The target is the head-to-tail stopper.

Target sequence: MKRSWLTPVERLREGPPEIDRDGDPIAGSGVITKDPLPDALFAPGGSQILVAPGVAAVVDEPTLYWRGSEVIDVVATDKVRVAGRVWTPEGNPARWPQGVVLKLKAQEAKNRG

Starting minibinder sequence: SFKHLTLYEAIELAKKENLKGASRVFEHLFSVMRKAADNGSEYEYIYEAFDILERLMERLEKGDLGIFTYTVAGETYTYDLAEN

A model of the two together, with the target as the first chain:
């Protein structure tokens, strides 16, 4: 019923990195798993940040909201795919008695002048 | 038509159709939700906004534009969804 306007969410989680012979983690070596999360309210955000005199960049900071008692297994180090884009959480989700809130940030946004 | 749209798609359609009243309701409710999420002590308003958004989406899907009234965080607001 009310889910027709909610948006599918996919969690992208990197597993532990491999360790080289010196005991250092090898960047990017963790296995990426993709798992669905419950559909969420995907609210667009928008803050303009003045990055230079006369130049404004749009910082796209949308938010995911889940209502209800469903377990939302996502943490700040995950990525999420929503509305055809991959986003980075701005921190761990806020968990309330009747819902979960996850603030998002654009992954590696490039300036397009 | 607003039928079968996600919330994000409906927001964009309201902009394309110049439905400034509907857009103002979206913007207001999102600002309430964002403030509540930032403060942590006002999370109940997120659920209120969620319910109001559901009603707004039902109105838009039916093409029932006109006066839309809602109460959130103890205050009542009225918008004409078709206002441009």
């Amino acid at each position: 019923m009310k889910r027709s306007w909610l948006t599918p969410v996919e969690r992208l989680r990197e597993g532990p990195p491999e360790i080289d012979r010196d005991g250092d983690p090898i960047a990017g070596s963790g296995v990426i798993t993709k798992d669905p999360l419950p559909d969420a309210l995907f609210a667009p955000g928008g803050s303009q940040i003045l990055v230079a005199p006369g130049v404004a960049a749009v910082v796209d900071e949308p938010t995911l909201y889940w209502r209800g008692s469903e377990v939302i297994d996502v943490v700040a180090t995950d990525k999420v795919r929503v509305a055809g884009r991959v986003w980075t959480p701005e921190g761990n989700p806020a968990r309330w008695p009747q819902g979960v809130v996850l603030k998002l940030k654009a992954q590696e946004a490039k300036n397009r002048g | 038509s607003f039928k079968h749209l996600t919330l994000y798609e409906a927001i964009e359609l309201a902009k394309k159709e110049n439905l400034k009243g509907a857009s103002r309701v979206f913007e207001h409710l999102f600002s309430v939700m964002r403030k509540a999420a930032d403060n942590g002590s006002e999370y109940e308003y997120i659920y209120e906004a969620f319910d109001i958004l559901e009603r707004l989406m039902e109105r838009l899907e039916k093409g029932d534009l006109g006066i839309f009234t809602y109460t959130v965080a103890g205050e009542t607001y009225t918008y004409d969804l078709a206002e441009n």

All structures and binding effects described here come from computation rather than measurement.

## Mutant 1

The binder's Y47 lies against target R67, Q98 and G99, and its F50 against target W5, L6, L41, Y65 and R67. True or false: mutating Y to I at position 47 and F to R at position 50 costs the binder some binding?

Prediction: True, a great deal is lost, and the starting design remains the parent sequence. No reliable complex emerges, so contacts cannot explain the loss. A charge in the largely hydrophobic site of F50 may be costly, but the two mutations are not separated.

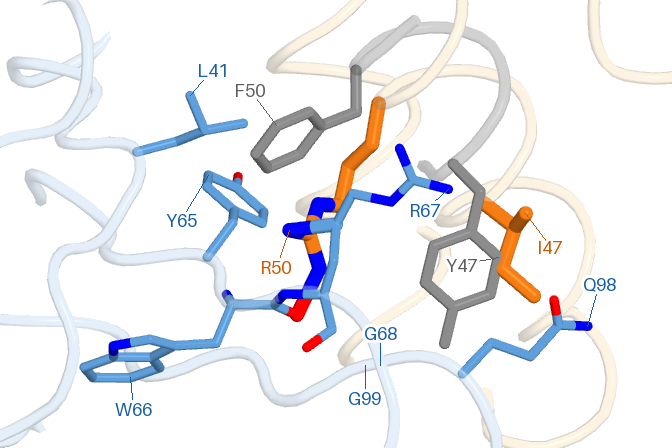
Y to I at position 47 and F to R at position 50, with old side chains gray, new ones orange, and target residues including L41, Y65, R67 and Q98 blue. Here and below, any dashes link polar atoms that lie close in one sampled model; the text goes by what most predictions agree on, which may be fewer bonds.

## Mutant 2

Binder F50, in helix 3, reaches target W5, L6, L41, Y65 and R67. Is F to V at position 50 a gain, a loss or neutral for binding?

Prediction: A loss, so F50 stays. Valine meets only target M1 and L41. It is still hydrophobic, but probably too short to span the surface that the ring covers.

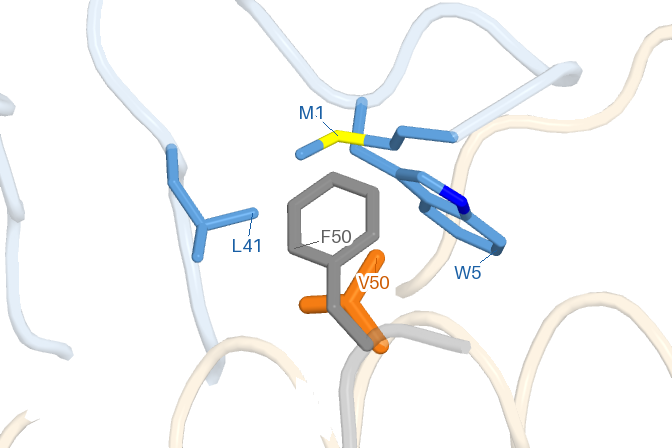
F to V at position 50 near target M1, W5 and L41, with the old binder laid onto the new pose.

## Mutant 3

Binder Y43, also in helix 3, rests against target W96 and P97. How does Y to L at position 43 change engagement with the target?

Prediction: It weakens engagement and is dropped. Leucine keeps target W96 but loses P97, while binder M33 and F50 also give up contacts. A broad aromatic ring likely covers the tryptophan and proline better than a branched chain does.

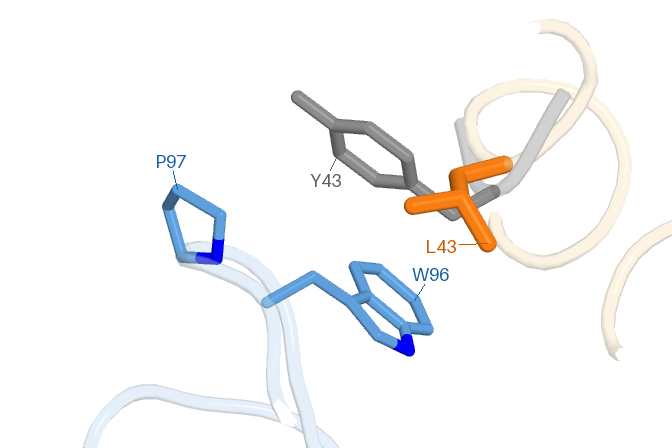
Y to L at position 43, beside target W96 and P97.

## Mutant 4

In binder helix 2, F30 covers target A43 and P44, and M33 touches target L41 and Y65. Would a mutant with F to E at position 30 and M to I at position 33 be preferred over the parent sequence?

Prediction: No, the parent sequence binds far better and is kept. The mutant cannot be placed on the target with confidence. A carboxylate may suit the nonpolar patch poorly, or branched isoleucine may lack methionine's reach; either could contribute.

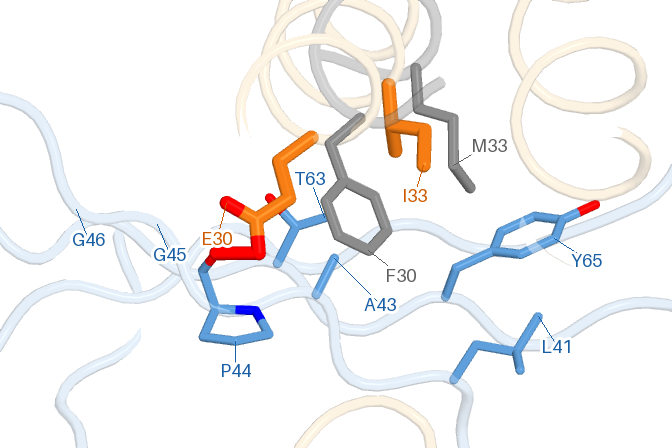
F to E at position 30 and M to I at position 33, with target L41, A43, P44 and Y65.

## Mutant 5

Binder F30 sits on target A43 and P44, while binder L53 only grazes target W5 and L41. Do F to W at position 30 and L to Y at position 53 make this a weaker binder?

Prediction: Yes, a weaker binder, and neither mutation is kept. Binder W30 retains both partners, adds target G45 and hydrogen-bonds to the P44 backbone. Binder Y53 just brushes target L41, and binder L7 loses its packing against target W5. The added contacts do not explain the decline, which could stem from either larger side chain.

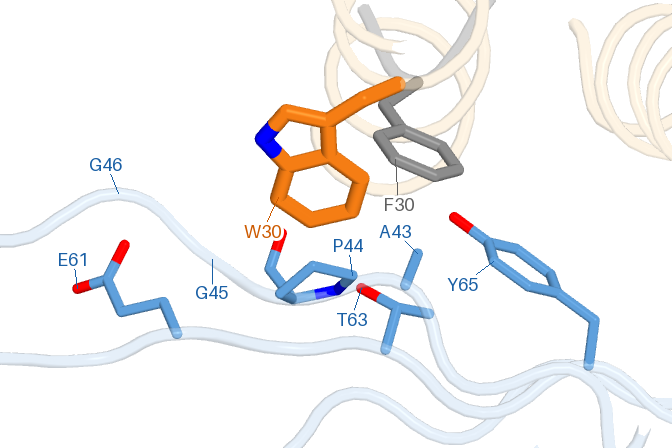
F to W at position 30, with target residues including A43, P44 and G45.

## Mutant 6

Binder L7, in helix 1, touches target W5 and L41 and shares a backbone hydrogen bond with W5. Binder E54, in helix 3, touches target W5 and forms a salt bridge with R67. In the model, do L to V at position 7 and E to D at position 54 tighten or loosen the complex?

Prediction: They tighten it greatly, and this mutant becomes the parent sequence. V7 preserves leucine's contacts. D54 forms its salt bridge with target R3 instead and adds a hydrogen bond to target W5. The shorter acid may fit the target's N-terminal segment better, though the gain belongs to the pair.

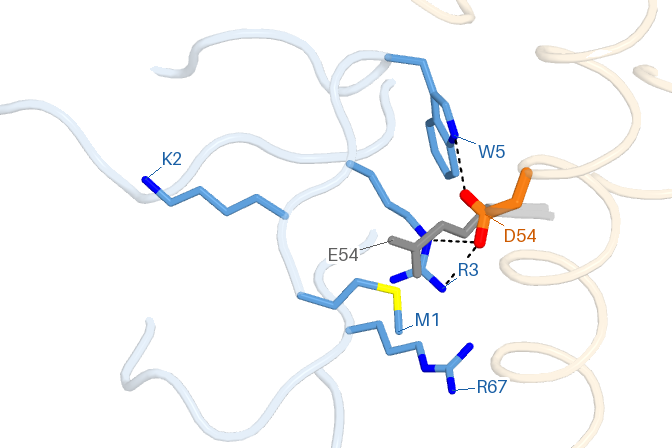
E to D at position 54, with target residues including R3, W5 and R67.

## Mutant 7

Binder E12, in helix 1, makes no lasting contact with the target. True or false: E to Q at position 12 costs the binder some binding?

Prediction: False; binding stays about the same, and the parent sequence stands. Glutamine makes no lasting contact either, so the charge probably matters little this far from the interface.

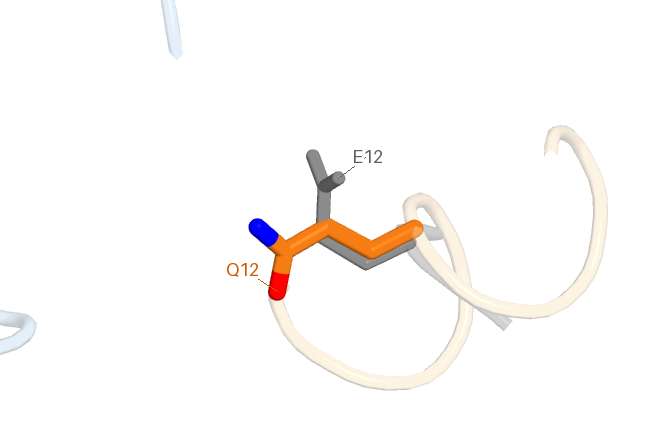
E to Q at position 12, with no target residue near enough to draw.

## Mutant 8

Binder L5, in a loop, skims target S4 and W5, and binder M33 lies against target L41 and Y65. Which label fits L to W at position 5 with M to L at position 33: gain, loss or neutral?

Prediction: A large loss of binding, so both are discarded. The new tryptophan still only skims the target, while L33 keeps target Y65 but trades L41 for V101. The binder shifts, and its I46 loses target Y65. Methionine's flexible length may help seat helix 2, although the tryptophan's part cannot be excluded.

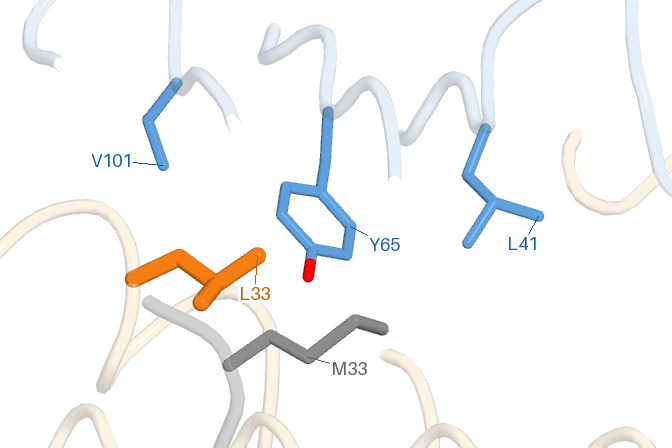
M to L at position 33, beside target L41, Y65 and V101.

## Mutant 9

Binder Y8, in helix 1, contacts target F42, P44 and A83. How does Y to M at position 8 alter engagement?

Prediction: It weakens engagement, so Y8 stays. Methionine holds target F42 and P44 but misses A83, and nearby binder T6 loses target W5 and L6. A flat, rigid ring probably fills this site better than a flexible chain.

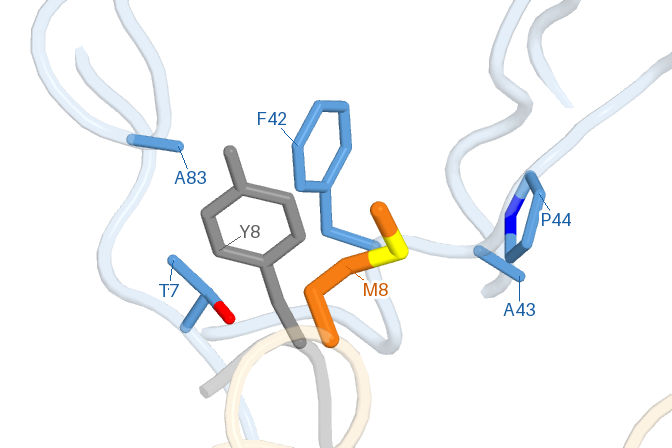
Y to M at position 8, with target residues including F42, P44 and A83.

## Mutant 10

Binder V7 touches target W5 and L41, with a backbone hydrogen bond to W5, and binder A37 meets target V101. Is a mutant with V to I at position 7 and A to F at position 37 preferable to the parent sequence?

Prediction: No, the parent sequence binds much better and carries on. I7 keeps both partners but loses the hydrogen bond, while F37 reaches target V101 and K103. Binder T6 and Y8 also lose contacts. Extra bulk at either position may nudge the start of helix 1 out of place.

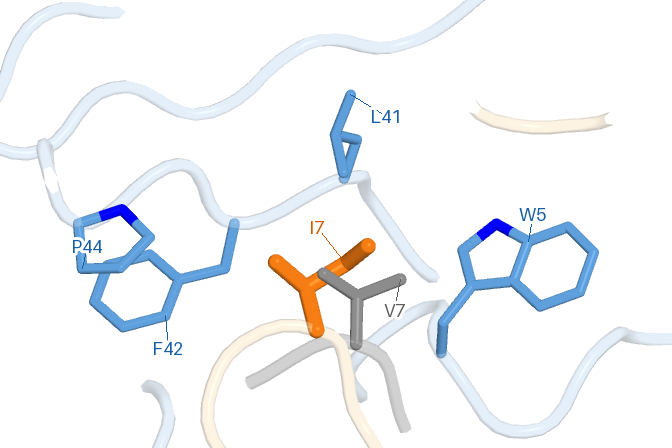
V to I at position 7, near target W5, L41, F42 and P44.

## Mutant 11

Binder M33 and F50 both touch target L41 and Y65, and F50 also reaches target R3, W5 and R67. Is the binder weaker with M to E at position 33 and F to K at position 50?

Prediction: Yes, far weaker, and neither mutation is retained. There is no trustworthy pose from which to read contacts. Burying charged groups against target L41 and Y65 would plausibly cost them their hydration while sacrificing hydrophobic packing.

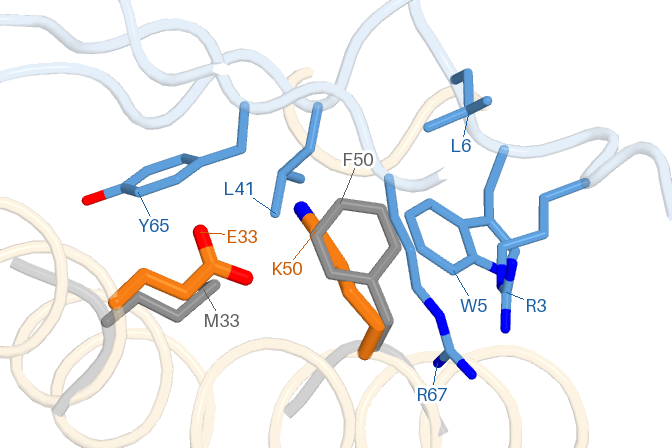
M to E at position 33 and F to K at position 50, laid onto the earlier design's pose, near target W5, L41, Y65 and R67.

## Mutant 12

Binder I11, in helix 1, leans on target P44. Does I to Y at position 11 tighten or loosen the modelled complex?

Prediction: It tightens the complex, and this mutant becomes the parent sequence. Y11 still touches only target P44. Elsewhere, binder V7 and F50 gain target M1, while some other contacts lapse. Aromatic rings often stack well on proline, which may explain the gain, though the contacts alone do not settle it.

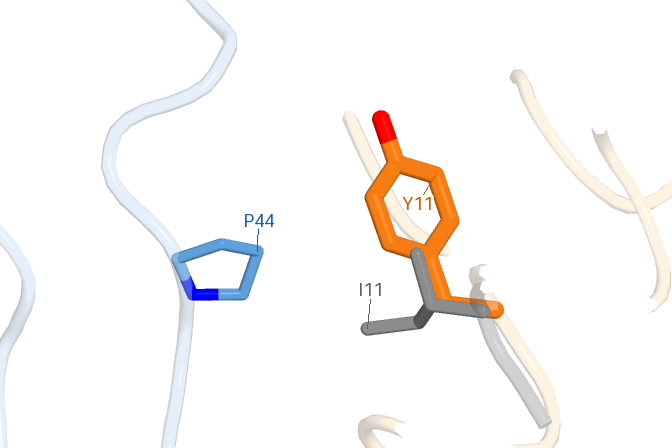
I to Y at position 11, beside target P44.

## Mutant 13

Binder F30 still covers target A43 and P44. True or false: F to L at position 30 sacrifices binding?

Prediction: True, much binding is lost, so F30 stays. Leucine scarcely reaches target A43 and loses P44, and binder Y8 loses target F42. Hydrophobicity alone seems insufficient here; the site likely suits phenylalanine's size and flat shape.

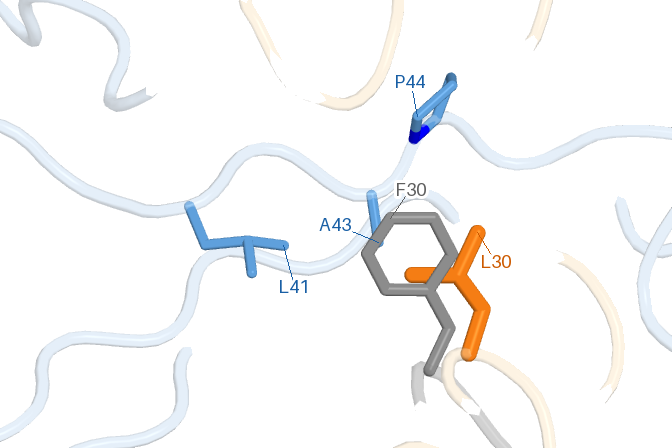
F to L at position 30, near target L41, A43 and P44.

## Mutant 14

Binder F30 meets target A43 and P44, and binder Y43 meets target W96 and P97. Do F to V at position 30 and Y to L at position 43 amount to a gain, a loss or no change?

Prediction: A large loss of binding, and the parent sequence is kept. V30 retains only target P44, L43 trades target P97 for Q98, and binder V7 loses its backbone hydrogen bond to target W5. Replacing either ring alone is unfavorable in mutants 3 and 13, so both mutations probably contribute.

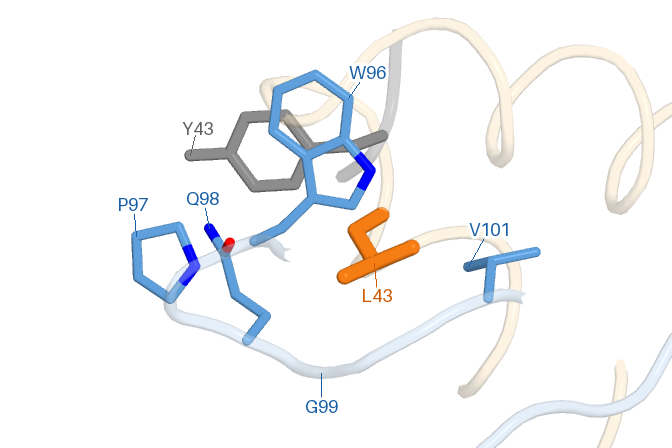
Y to L at position 43, with target residues including W96, P97 and Q98.

## Mutant 15

Binder Y8 nestles against target F42, P44 and A83. What does Y to F at position 8 do to engagement?

Prediction: It leaves engagement essentially unchanged, and Y8 is kept. Phenylalanine touches the same target residues. Taken with the methionine mutant, this suggests that the ring matters and the hydroxyl is dispensable.

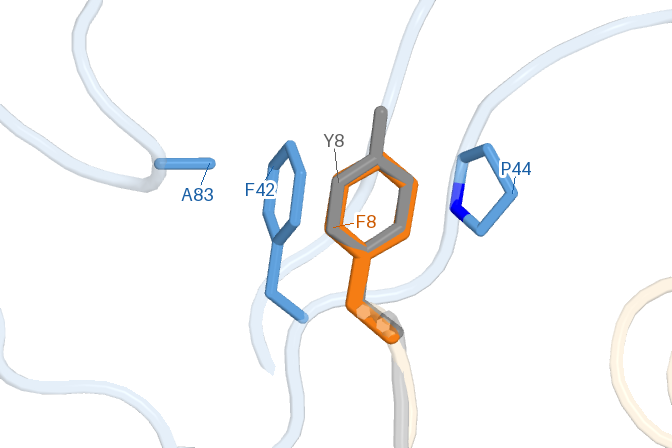
Y to F at position 8, beside target F42, P44 and A83.

## Mutant 16

Binder Y47 lies along target R67, Q98 and G99 and hydrogen-bonds to the G99 backbone. Would Y to N at position 47 be preferred over the parent sequence?

Prediction: No; neither binds appreciably better, so Y47 stays. Asparagine gives up the ring's packing but hydrogen-bonds to target Q98, while binder A37 gains target V101 and binder I46 gains target W96. These contacts may offset the missing ring.

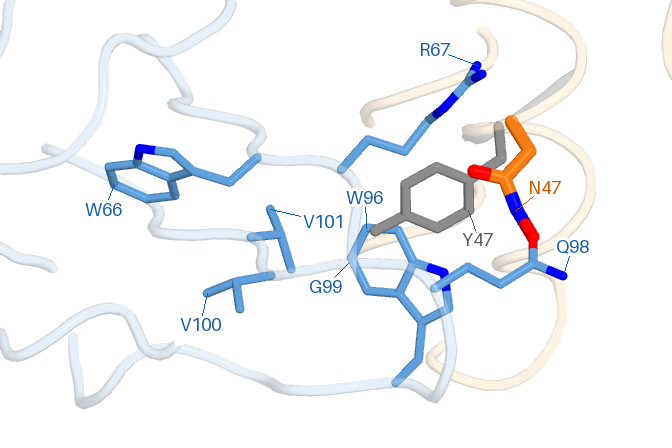
Y to N at position 47, with target residues including R67, W96, Q98 and G99.

## What the predictions favor

The best design overall is mutant 12, predicted to bind far better than the start. It carries L to V at position 7, I to Y at position 11 and E to D at position 54.

Final sequence: SFKHLTVYEAYELAKKENLKGASRVFEHLFSVMRKAADNGSEYEYIYEAFDILDRLMERLEKGDLGIFTYTVAGETYTYDLAEN

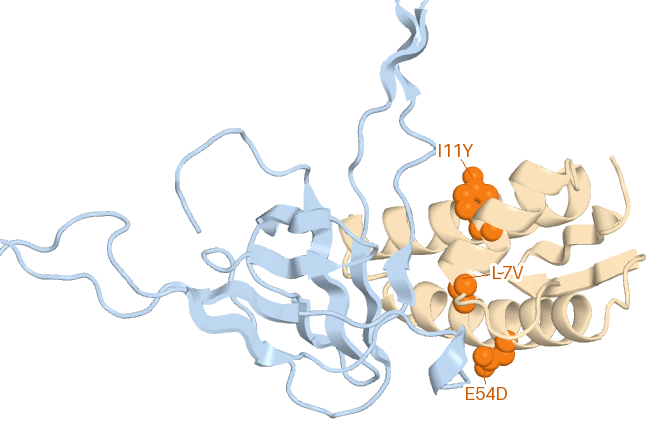
The whole final complex, with the target pale blue, the binder pale orange and side chains that differ from the start as orange spheres.

The predictions favor a hydrophobic, largely aromatic binding face. Around target F42, A43 and P44, they favor tyrosine or phenylalanine at binder position 8, tyrosine at 11 and phenylalanine at 30. Target L41 and Y65 are best served by binder F50 and probably M33, although position 33 is never mutated alone. Target W96 and P97 suit the ring of binder Y43.

Polar contacts border this face, with modelled salt bridges from binder R34, D38, D51 and E61 to target E61, K103, R67 and K2, respectively. Near the target's N-terminus, the compact binder residues V7 and D54 are favored as a pair. Binder position 12 tolerates glutamine, and position 47 tolerates asparagine.

The predictions argue against aliphatic replacements for the rings at binder positions 8, 30, 43 and 50. On the less direct evidence of paired mutations, they also disfavor charges at 30, 33 and 50, and added bulk where V7 and A37 already fit.